The target is the biotin attachment protein from Dictyoglomus.

Target sequence: MVKNIVMPKVSDVMENGTVTTWLKKEGEKIQKGEPLLEIEVEKAIMEIESEYDGYLRKILVKEGETVPVGTVLAYVTDTLDEEIPE

Starting minibinder sequence: DEEEEIIRAFARERSRETGLSEELIAEVFRFMLDFNRRRGRILDAERIRDLLSNPFIFRVFLRMYERYAAR

The predicted pose of the binder on its target:
């Protein structure tokens, strides 16, 4: 099953966030609670943890890109052989 | 120094509000300063105080601190 990593709302007034660094690569195994990426919100950088166990299959939002809260940043699947959206 | 005074004042006030120790709160504060400075962000203690006053942001950095301190 494909699971989405989304830009989280980390403050009440947040509308957008910037992906600054991906800490994992496509194809890498990940565990729930593990840091996946760093984002910038209000000029401060913080780590965002994975909500899932699985494999990071595809990164949709590159480092340096600013996107709205809720934007899908990446796909996670239970196995490497699962189909993912294009 | 002004940075240390800000950290200690924040830690005292937050400790009264939450029941967490002043020392833990001060450590989280210093961790956030260092984490962001290593990444090239020019944040002063007043800015960090304002950010950490948001309970959701504080919890994020508390969890980050606990992971790094467990090493």

All structures and effects on binding described here were predicted by computer, not measured.

The first mutant carried R41→V, in the loop after the binder's second helix, and computed binding went up. The arginine had formed a salt bridge with target E40 and rested against target I45, whereas valine kept only the I45 contact. Elsewhere, binder N54 gained a hydrogen bond to target E42, binder F56 met target S11 and D12, and binder L43 left target A44. A compact side chain may have let the binder settle more favorably. V41 was carried forward.

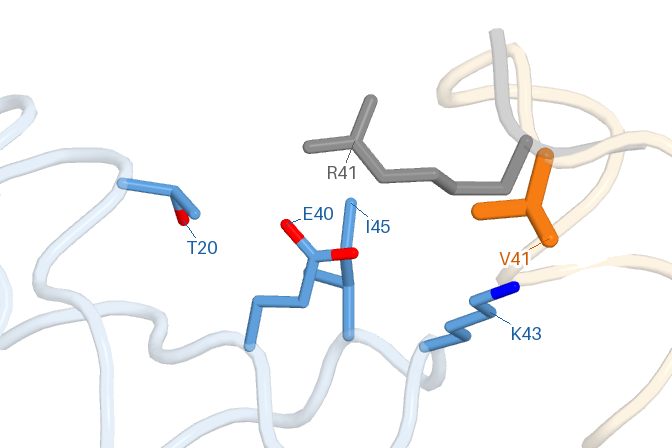
R41→V, with the old side chain in gray, the new one in orange, and target T20, E40, K43 and I45 in blue. In every panel, a dashed line is a polar contact in that particular model; a bond that most other predictions lack is treated as absent in the text.

E5→R, in the binder's first helix, was predicted to be harmful and was dropped. Neither side chain made a lasting contact with the target, so the contacts did not explain the loss.

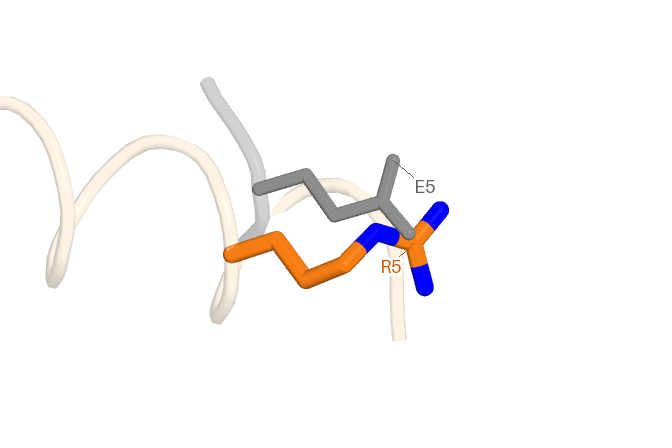
E5→R, with no target residue near enough to be shown.

With F56→W, in the fourth helix, predicted affinity stayed about level. Tryptophan lay against target S11 and D12, as phenylalanine had, and added a hydrogen bond to D12. Such a bond can be worth little when it replaces one to water. The running best kept F56.

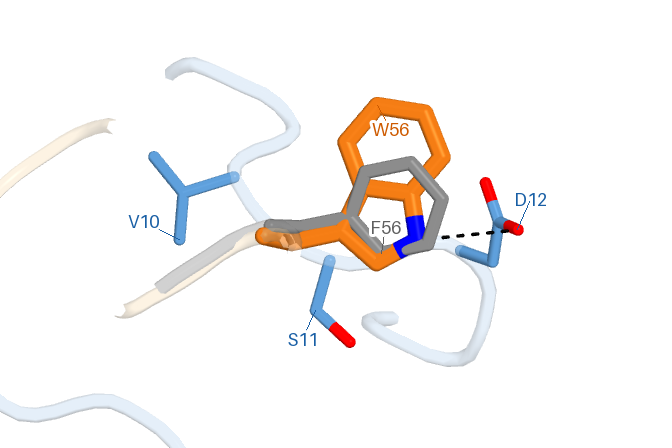
F56→W beside target V10, S11 and D12.

The next mutant combined V60→A and R63→G in the fourth helix, and computed binding fell sharply. Binder V60 had nestled against target V10 and M46, while binder R63 had lain along target E49 and formed a salt bridge with it. The mutant could not be placed reliably on the target. Lost nonpolar contact, lost charge pairing and a helix loosened by glycine could each have contributed, and neither change was kept.

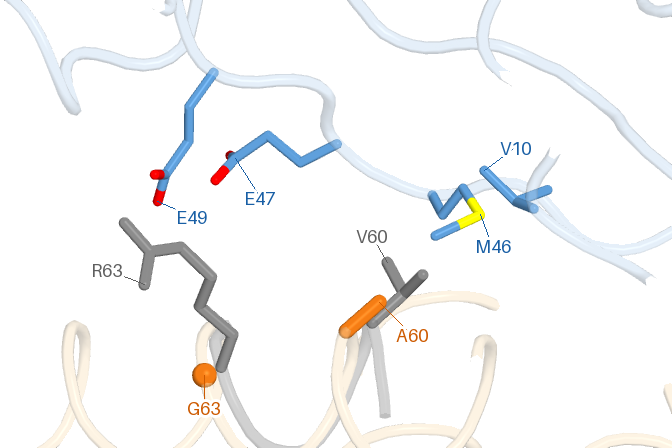
V60→A and R63→G with target V10, M46, E47 and E49.

V41→L, in the binder's loop, brought a predicted loss. Leucine retained valine's contact with target I45 and also reached target A44, so touching more of the target was no guarantee of improvement. The position seemed to suit a short, branched side chain better than a longer one, and valine stayed.

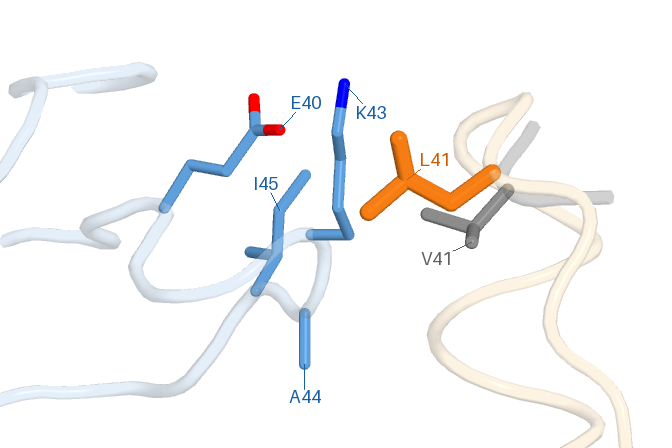
V41→L near target E40, K43, A44 and I45.

Pairing R39→Y in the second helix with L51→A in the third was predicted to be very harmful. Binder R39 had leaned on target E38 and I45, making a salt bridge with E38, whereas binder L51 had only grazed target A44. No trustworthy bound arrangement emerged for the mutant. Losing the salt bridge was a plausible cause, although the leucine might also have supported the binder's fold. Both changes were discarded.

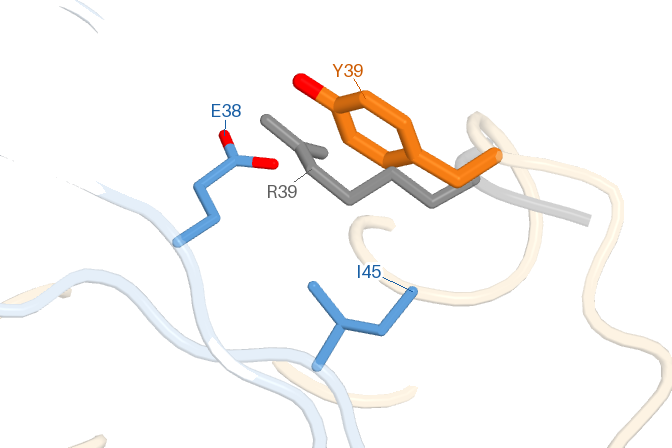
R39→Y, overlaid on the earlier design's pose, with target E38 and I45.

Predicted affinity fell steeply with F35→N, in the second helix. The phenylalanine ring had spanned target I45, M46 and E47, consecutive residues of one strand, and with asparagine the binder's placement became uncertain. A small polar amide was probably a poor substitute for a broad nonpolar surface over this strand. F35 was retained.

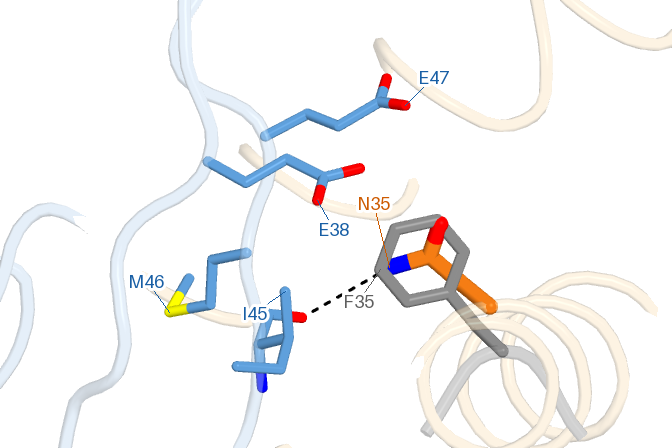
F35→N with target E38, I45, M46 and E47.

V60→G, in the fourth helix, sent computed binding down. Valine had touched both target V10 and M46, but glycine scarcely reached M46. Binder F35, R63 and M64 also lost their packing against target E47, E49 and M46, respectively, although binder L51 gained contact with target A44. The valine apparently helped to seat its neighbors, and it remained in the running best. This loss was milder than that from V60→A with R63→G, suggesting that removing R63 had mattered there.

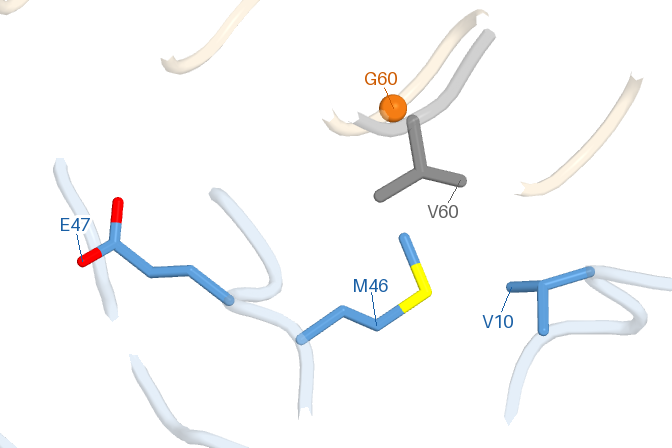
V60→G beside target V10, M46 and E47.

R47→D reversed a charge in the third helix and gave a predicted gain. In the running best, the arginine had sat against target K43, putting two positive charges close together. Aspartate kept that contact and formed a salt bridge with the lysine, while binder N36 gained packing against target I45. Turning repulsion into attraction was the likeliest explanation. D47 joined V41 in the running best.

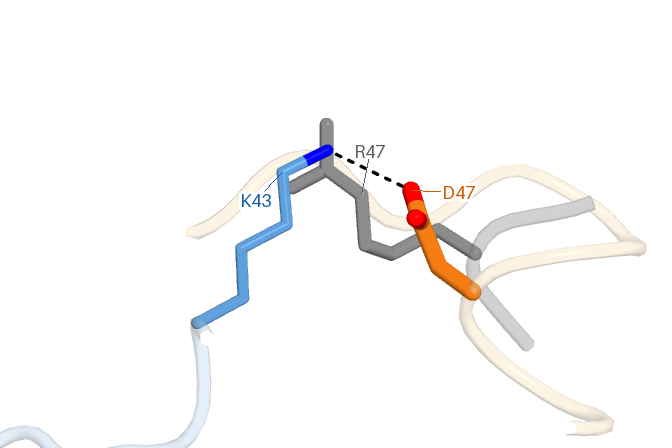
R47→D next to target K43.

Together, N54→D in the loop before the fourth helix and Y68→A near that helix's end left computed binding about the same. Binder N54 had only brushed target S11 and E42, and aspartate made a hydrogen bond to S11. Alanine gave up the tyrosine's hydrogen bond and packing with target E47. Either both effects were small or they offset each other. The pair was not adopted.

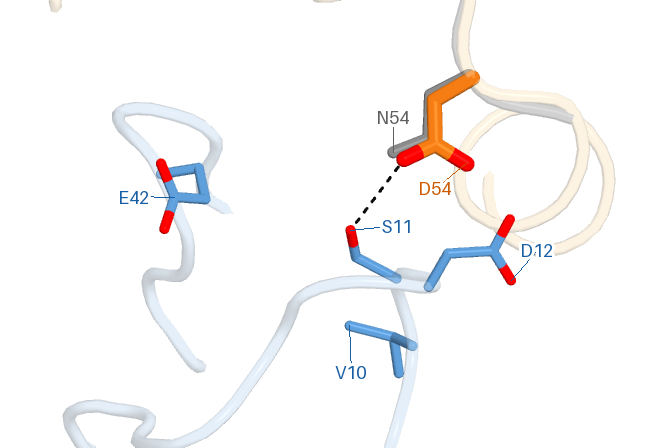
N54→D among target V10, S11, D12 and E42.

A large predicted loss followed N36→M, in the second helix. Asparagine had fitted against target A44 and I45 and made a hydrogen bond to the backbone of I45. Methionine kept only the A44 contact. A side-chain amide can pair with an exposed strand backbone much as a neighboring strand would, and this bond probably helped to fix the helix in place. N36 stayed.

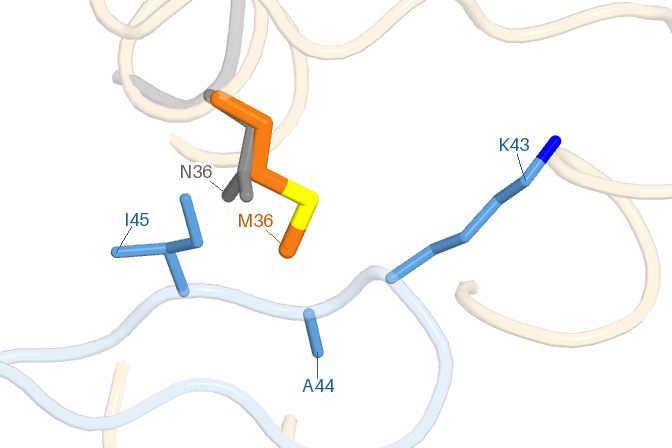
N36→M with target K43, A44 and I45.

Y68→F, in the fourth helix, was predicted to be harmless but offered no gain. Without the hydroxyl group, the hydrogen bond to target E47 disappeared, and the ring no longer held any consistent contact with the target. The tyrosine's interaction therefore appeared to contribute little. The running best was unchanged.

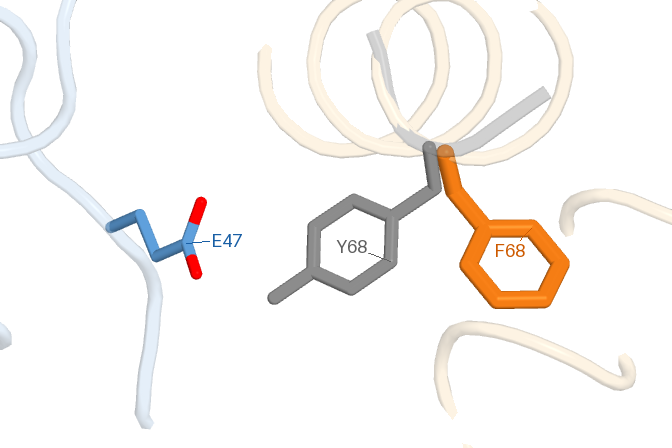
Y68→F near target E47.

Computed binding went down when I57→V and M64→A were made together in the fourth helix. Binder I57 had pressed on target M46, and binder M64 on target M46 and E47. Valine only skimmed target V10 and M46, and alanine hardly reached E47, while binder F56 shifted its contact from target S11 to V10. Thinner packing around target M46 was a likely cause, though the two changes could not be separated. Neither was carried forward.

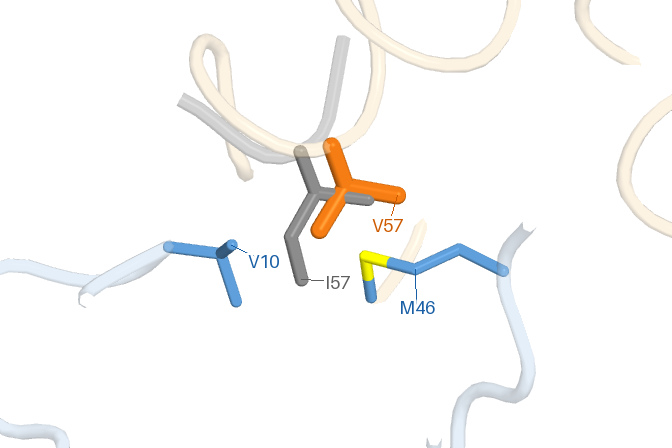
I57→V beside target V10 and M46.

F56→Y, in the fourth helix, made no appreciable difference to predicted affinity. Tyrosine met target S11 and D12 just as phenylalanine had, and its hydroxyl added no new bond. All three aromatic residues had now fared alike against this polar target loop, and the running best stood.

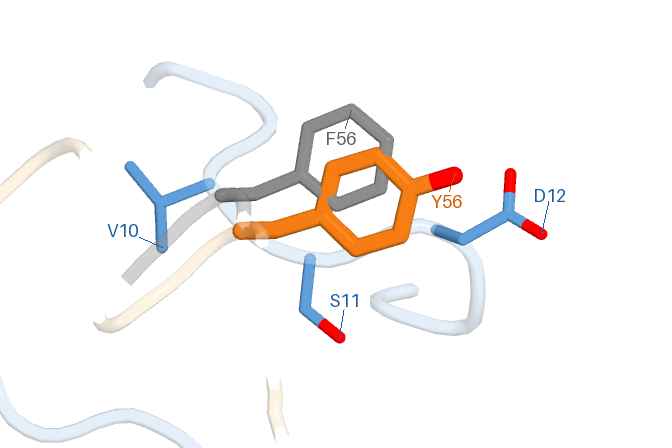
F56→Y with target V10, S11 and D12.

V41→R restored the starting residue in the binder's loop, and predicted affinity fell. Arginine regained the salt bridge with target E40 and still touched target I45. Valine had thus outperformed it both before and after the arrival of binder D47, perhaps because the salt bridge did not repay the cost of restraining a long, flexible side chain. V41 was kept.

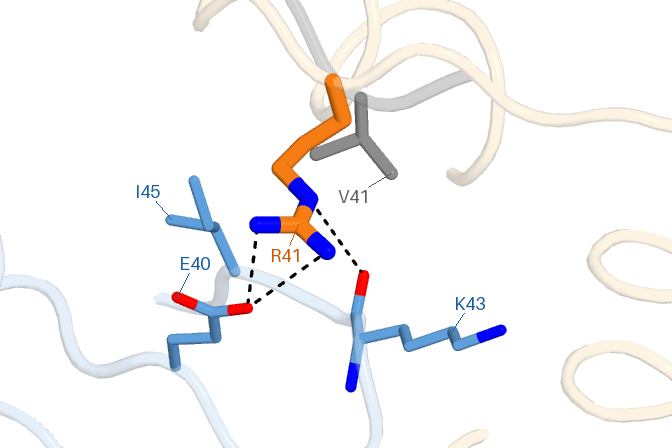
V41→R near target E40, K43 and I45.

Combining N54→D in the loop with F56→G in the fourth helix was predicted to be helpful. Aspartate replaced faint contacts with a hydrogen bond to target S11, despite lying near the like charge of target E42. Glycine gave up the ring's contacts with target S11 and D12 and only just reached V10. Because N54→D had brought no gain alongside Y68→A, removing the ring may have helped, possibly by letting the binder's loop adjust. Neither change was tested alone, however, and both were carried forward.

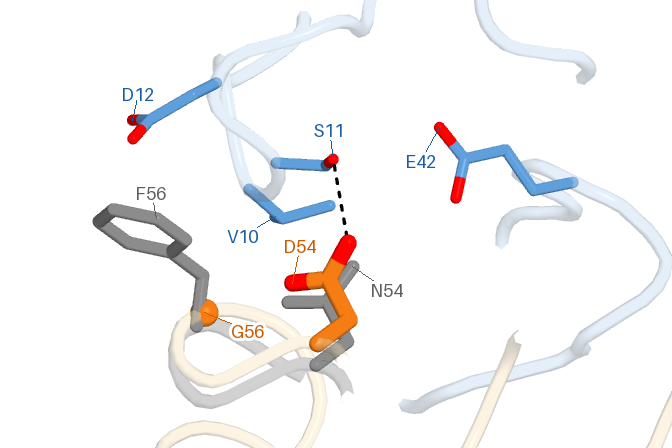
N54→D and F56→G with target V10, S11, D12 and E42.

The best design overall carried R41→V, R47→D, N54→D and F56→G. Its computed binding was far better than that of the starting design, and its interface was predicted with confidence.

Final sequence: DEEEEIIRAFARERSRETGLSEELIAEVFRFMLDFNRRRGVILDAEDIRDLLSDPGIFRVFLRMYERYAAR

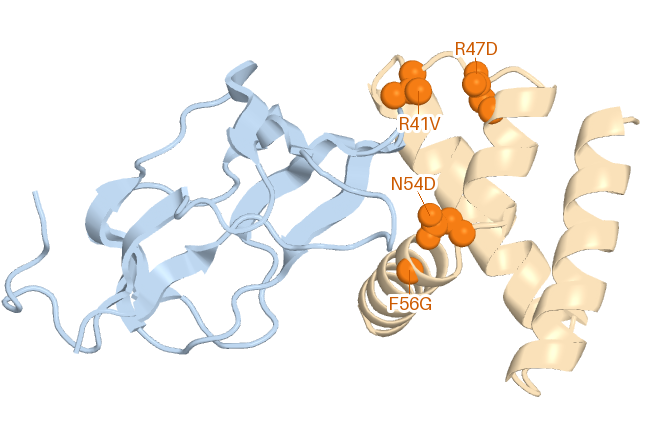
The final complex, with the target in pale blue, the binder in pale orange, and side chains that differ from the start as orange spheres.

The predictions favored a binder that covered the target strand from A44 to E47 with its second and fourth helices. Single changes made the strongest case for a broad nonpolar side chain at binder F35 and an amide at binder N36 that could bond to the backbone of target I45. Binder V60 supplied nonpolar contact with target V10 and M46, and binder I57, F61 and M64 completed the cluster around M46. At binder position 41, compact valine was preferred to both leucine and arginine.

Around this center, the predictions favored complementary charges, most clearly binder D47 opposite target K43. Binder R39 faced target E38, and binder R63 and R67 faced target E49, although R39 and R63 were changed only in double mutants and R67 was never varied. Near target S11, the preferred combination was binder D54 with G56, while the hydrogen bond from binder Y68 appeared dispensable. The changes to avoid were those that trimmed the nonpolar cover of the strand, removed the backbone hydrogen bond, or put a positive charge beside target K43.